User: The target is the Arabidopsis thaliana chloroplast Calvin cycle protein CP12-3: LMMVTKATAKYMGTKMREEKLSEMIEEKVKEATEVCEAEEMSEECRVAWDEVEEVSQARADLRIKLKLLNQDPLESFCQENPETDECRIYED

The starting design is a 67-residue minibinder: SAFFELARKLLRVIENRGGGTIELIRLFREYQSMGMELAKTASPEEKKELEKMMKKIRKAFIEILKQ

The two are predicted to dock like this:
Amino acid sequence: LMMVTKATAKYMGTKMREEKLSEMIEEKVKEATEVCEAEEMSEECRVAWDEVEEVSQARADLRIKLKLLNQDPLESFCQENPETDECRIYED
Amino acid sequence: SAFFELARKLLRVIENRGGGTIELIRLFREYQSMGMELAKTASPEEKKELEKMMKKIRKAFIEILKQ
């Protein structure tokens, strides 16, 4: 059995979402390439690249979150869950 | 012109890998929009040359995105 902290699970969940967006970007780039090869100056070509930008922005946002989580997974967890016992200083 | 200056800037960013992927995509979209606007008043020959240039830059842009 693998034990995973809550901070590690949040990192891995965010990483899986980032990877899914990377796959979507590849698909959108492929679609944009096909549309634009048919007619480079078409509105459809422009819209296809608008979609690529939208998904790429979402991935960029997740990459920033991953960078913060990688620096200190517990600290990042505590920013989102300040009431958790692990994020409080205990007295003896 | 502004379009050729933007094309030069885009190629420079591609060469230097400056900025993140989203910044490169935004530059490409700005360049694409400007080229389409120029095409509205271009002669058939100018439009053909414009399309050829835009295809070359798009292909270079796509190659960087794969990295």

How does it sit on the target?

Expert: All structures and outcomes here are computed rather than measured. The binder lays helices 2 and 3 against two target helices and their connecting loop. Its Phe28, Arg29, Arg58, Phe61, Ile62 and Leu65 surround target Trp49. Binder Arg26 and Arg29 face an acidic patch at target Asp50 and Glu53. At the loop, binder Met36 and Met54 touch target Met41, and binder Arg58 pairs with target Glu40.

User: With that as the parent sequence, what does Leu50Trp do?

Expert: Leu50, on helix 3, only grazes target Met41. Predicted affinity is essentially unchanged, so the parent stays. The tryptophan rests against target Glu40 and Met41, but binder Arg26 loses its hydrogen bond to target Gln57. Gains and losses may cancel.

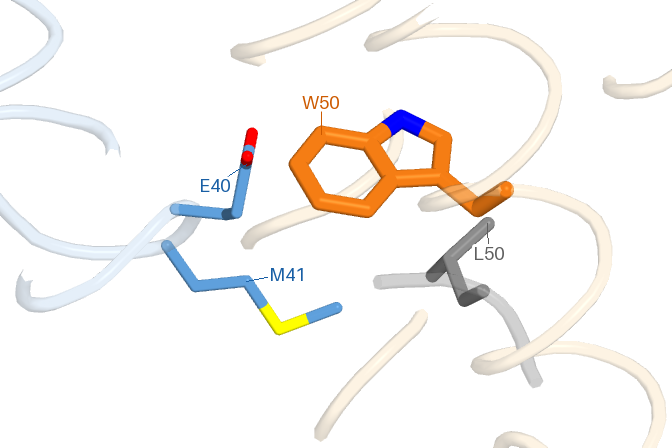
Leu50Trp beside target Glu40 and Met41, with the old side chain gray, the new one orange and target residues blue. Here and below, any dashes link polar atoms that lie close in one sampled model; a bond that most other predictions lack is treated as absent in the text.

User: What about Phe28Ile/Glu51His?

Expert: Phe28, on helix 2, lies against target Trp49, while Glu51, on helix 3, brushes target Glu40 and Met41. Predicted affinity decreases. The mutant has no reliable placement, so its contacts are unknown. Losing an aromatic partner for the tryptophan could matter, but neither substitution is tested alone.

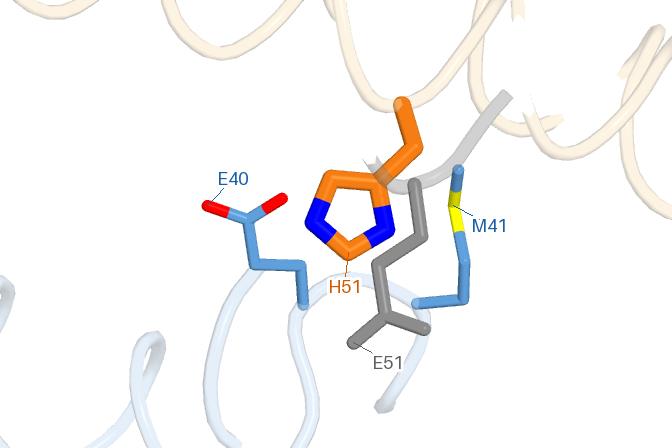
Glu51His beside target Glu40 and Met41.

User: And Arg8Glu/Arg26Asn/Met53Glu?

Expert: Arg26 forms a salt bridge with target Glu53 and a hydrogen bond with target Gln57. Binder Arg8, on helix 1, and Met53, on helix 3, make no consistent contact. The calculation disfavors this mutant and cannot place it with confidence. All three substitutions make the binder more negative, which plausibly suits this acidic surface poorly.

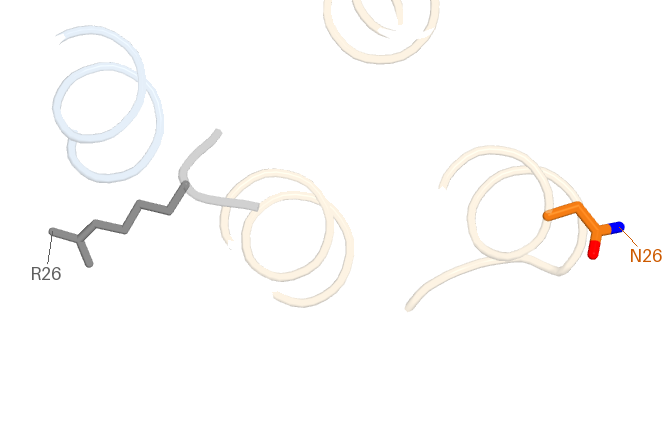
Arg26Asn, with the parent binder overlaid on the mutant's pose.

User: How does Arg29Tyr/Met36Glu/Phe61Met fare?

Expert: On helix 2, Arg29 bridges to target Asp50 and Glu53, and Met36 touches target Met41 and Arg46. Phe61, on helix 3, meets target Trp49. Predicted affinity is lower, and the pose is uncertain. Removing salt bridges while adding an acid is one possible cause.

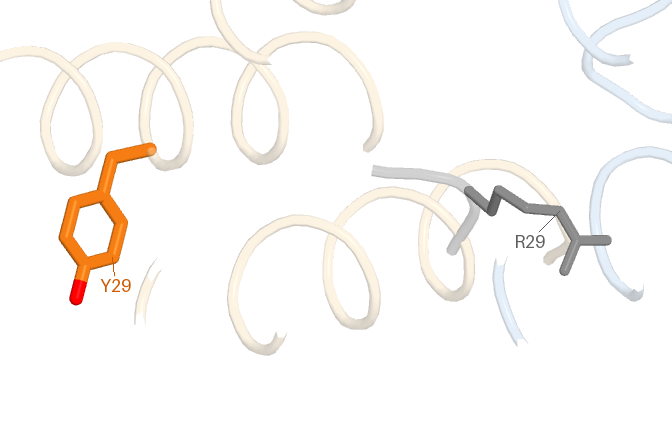
Arg29Tyr, with the parent binder superimposed on the new pose.

User: What happens with Gln32Ile/Ala39Trp/Glu51Asp?

Expert: All three make only glancing contacts: Gln32, on helix 2, with target Cys36, Cys45, Arg46 and Trp49, and Ala39 and Glu51 with the target loop. Predicted affinity decreases. No dependable pose emerges to explain why, though a bulky tryptophan might crowd the loop.

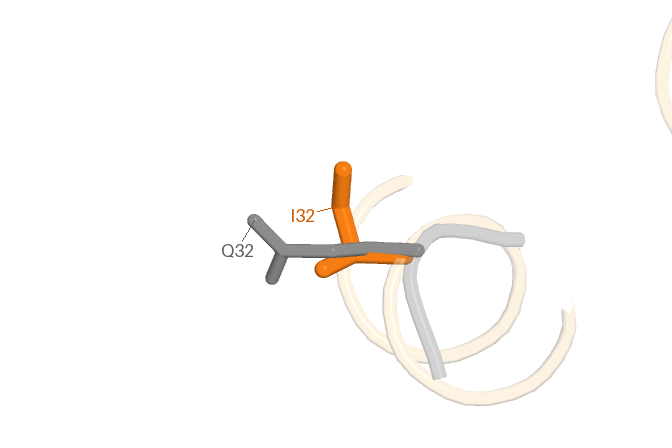
Gln32Ile, with the parent binder laid over the mutant's pose.

User: And Arg29Gln/Arg58Lys?

Expert: Arg29 pairs with the acidic patch, while Arg58, on helix 3, bridges to target Glu40 and touches target Cys36 and Trp49. This mutant is disfavored by the calculation, with its placement unresolved. Glutamine removes a charge and lysine lacks arginine's flat guanidinium group, so either could contribute.

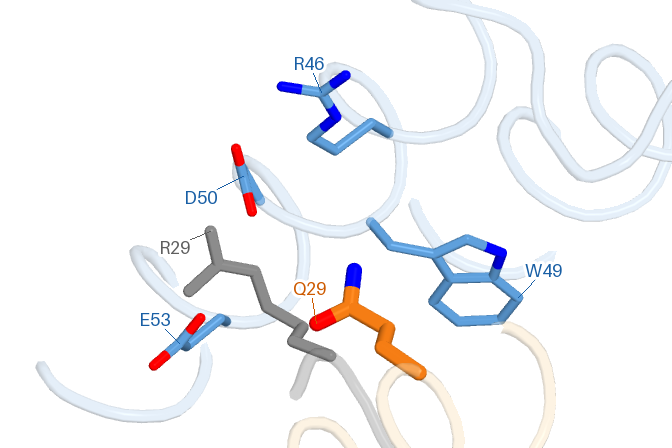
Arg29Gln with target Arg46, Trp49, Asp50 and Glu53.

User: What does Leu50Met/Lys66Leu do?

Expert: Leu50 skims target Met41, and Lys66, at the end of helix 3, has no stable partner. Predicted affinity increases, and this becomes the parent sequence. Met50 settles against target Met41, Leu66 reaches target Glu26, and binder Ile62 gains target Val29, although binder Arg26 loses its salt bridge and hydrogen bond. More nonpolar contact along helix 3 may explain the gain.

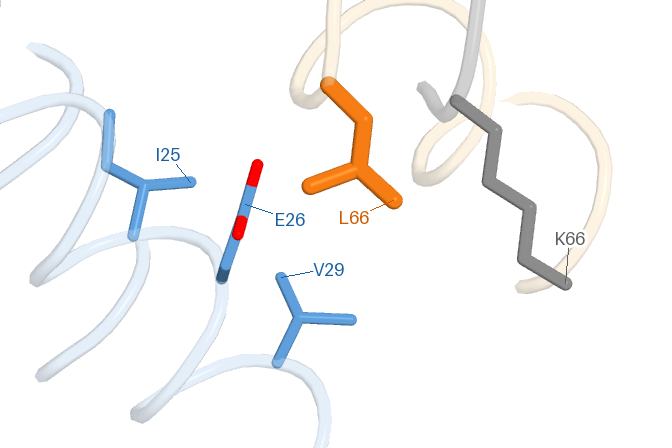
Lys66Leu with target Ile25, Glu26 and Val29.

User: What about Ser33Lys?

Expert: Ser33, on helix 2, has no regular contact with the target. Predicted affinity is probably lower, so serine stays. The lysine finds no partner either, and binder Arg29 loses its bridge to target Asp50. Extra positive charge alone seems insufficient.

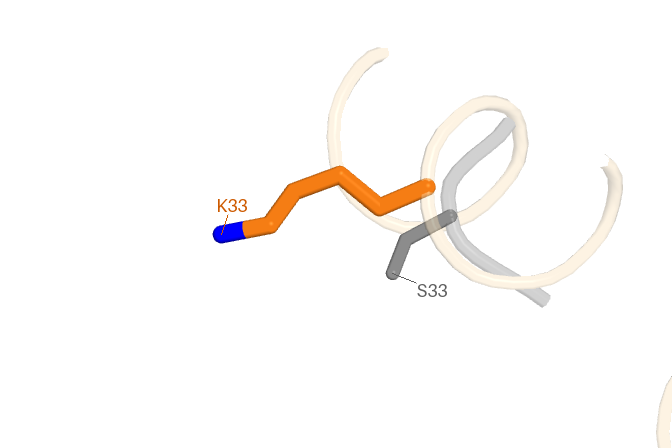
Ser33Lys, with no target residue near enough to draw.

User: And Phe28Tyr/Met36Ser/Lys55Asn?

Expert: In this parent, Phe28 touches target Trp49, Met36 touches target Arg46, and Lys55, on helix 3, grazes target Glu40. Predicted affinity is far lower, with no trustworthy pose. Making two nonpolar contact residues more polar may be costly, though the three effects cannot be separated.

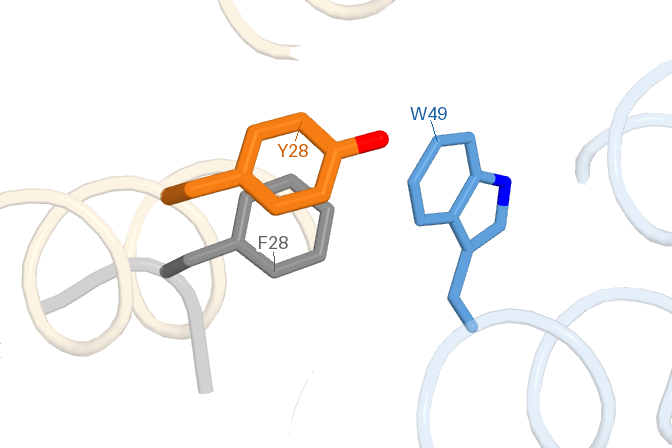
Phe28Tyr beside target Trp49.

User: How does Gln32His/Phe61Gly fare?

Expert: Gln32 lightly contacts target Arg46 and Trp49, and Phe61 leans on that same tryptophan. The calculation favors this mutant, making it the parent sequence. His32 lies against target Trp49 and hydrogen-bonds to it, whereas Gly61 hardly reaches it and binder Phe28 loses contact. Histidine's polar ring may outweigh the lost packing, but neither substitution is isolated.

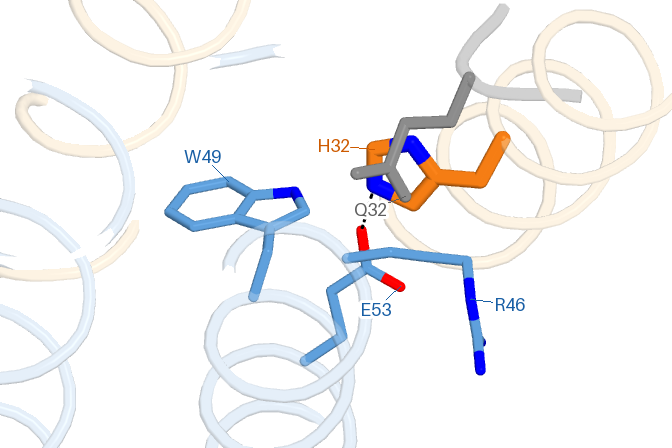
Gln32His with target Arg46, Trp49 and Glu53.

User: What happens with Ile25Leu?

Expert: Ile25, on helix 2, sits against target Glu53, Ser56 and Gln57. Predicted affinity decreases, so isoleucine stays. Leucine keeps the first two contacts but misses Gln57, while other contacts come and go elsewhere. Its different branching may shift how this particular parent sits.

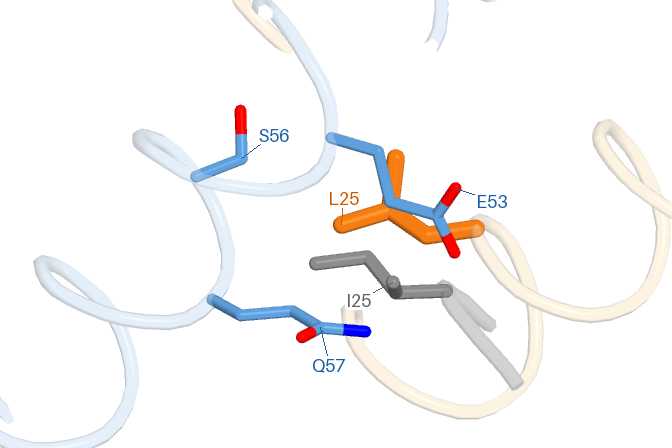
Ile25Leu with target Glu53, Ser56 and Gln57.

User: And Ile22Met/Met36Ile/Gly61Leu?

Expert: Ile22, on helix 2, touches target Ala60, Met36 touches target Arg46, and Gly61 scarcely meets target Trp49. Predicted affinity is higher, and all three substitutions carry forward. Met22 spans target Ser56, Gln57 and Ala60, and Ile36 covers target Met41 and Arg46. Leu61 meets target Trp49, as does binder Phe28 again. Fuller packing across these sites is the likely reason.

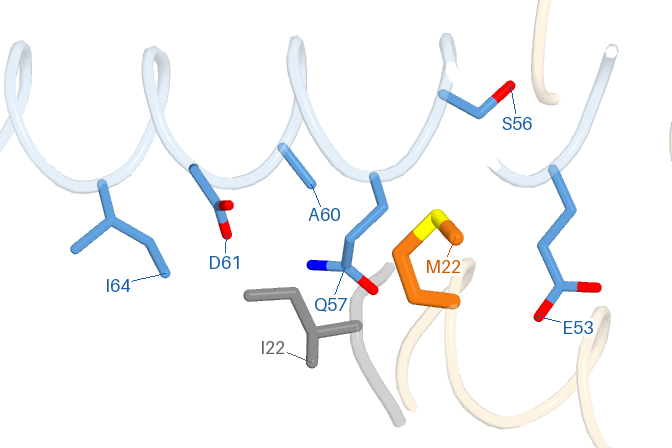
Ile22Met with nearby target residues including Ser56, Gln57 and Ala60.

User: What about Arg29Lys?

Expert: Arg29 bridges to target Asp50 and Glu53 but also lies near the positive target Arg46. Predicted affinity increases, and lysine joins the parent sequence. It keeps both salt bridges, nestles against both acids and no longer sits close to target Arg46. It probably preserves the attraction with less repulsion.

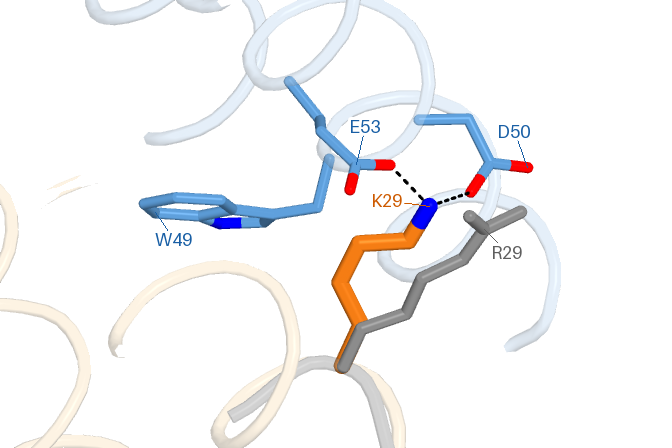
Arg29Lys with target Trp49, Asp50 and Glu53.

User: And Thr21Glu/Ile25Leu/Met54Gly?

Expert: Thr21, on helix 2, has no lasting contact, Ile25 now touches target Trp49 and Glu53, and Met54, on helix 3, covers target Glu40 and Met41. Predicted affinity is about the same, so the parent stays. Glu21 bridges to target Arg59, Leu25 keeps isoleucine's partners, and Gly54 largely leaves the target loop, which binder Phe3 and Tyr31 now reach. The new contacts may offset those lost.

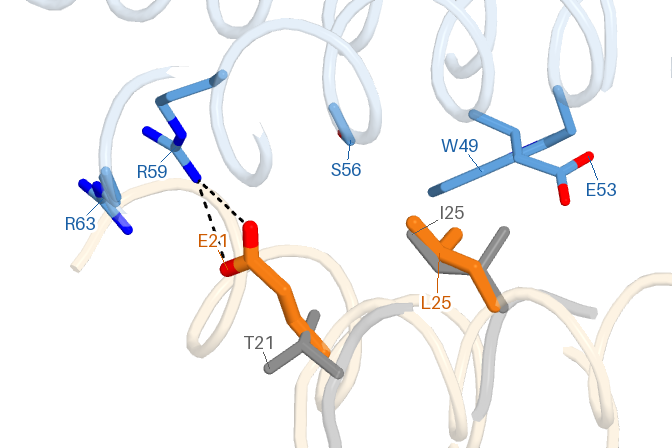
Ile25Leu and Thr21Glu with target Trp49, Glu53, Ser56, Arg59 and Arg63.

User: Which design comes out best overall?

Expert: It carries Ile22Met/Arg29Lys/Gln32His/Met36Ile/Leu50Met/Phe61Leu/Lys66Leu, and its sequence is: SAFFELARKLLRVIENRGGGTMELIRLFKEYHSMGIELAKTASPEEKKEMEKMMKKIRKALIEILLQ

Its predicted affinity is far higher than the starting design's, and its interface is confidently modelled.

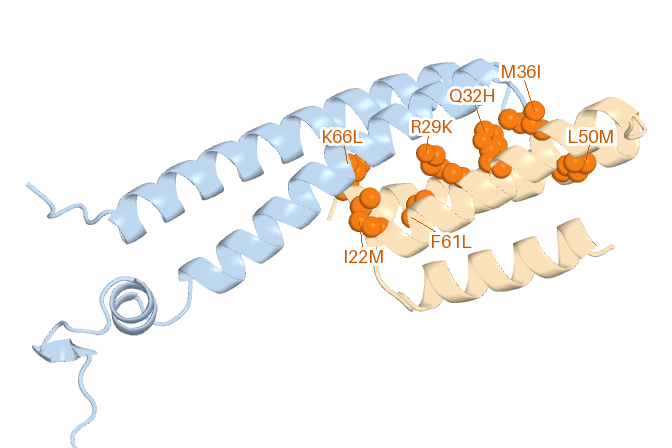
The final complex, with the target pale blue, the binder pale orange and side chains differing from the start as orange spheres.

User: What does this target want from a binder?

Expert: The predictions favor a nonpolar cradle for target Trp49, built from binder Ile25, Phe28, Leu61, Ile62 and Leu65. They also favor nonpolar side chains at binder positions 36, 50 and 54 around target Met41, with binder Met22 and Leu66 extending the packing along the target helices. Binder His32 supplies a polar ring, which in the best design touches target Cys45 and Arg46 and hydrogen-bonds to the backbone of target Glu40.

Positive charge is favored where it meets an acid: binder Lys29 at target Asp50 and Glu53, binder Arg58 at target Glu37 and Glu40, and binder Lys55 and Lys59 at target Glu37.

The predictions disfavor mutants that neutralize binder position 29, replace Phe28, put a polar residue at 36 or make the binder much more negative. Each of those warnings rests on combined substitutions, so no single change takes the blame.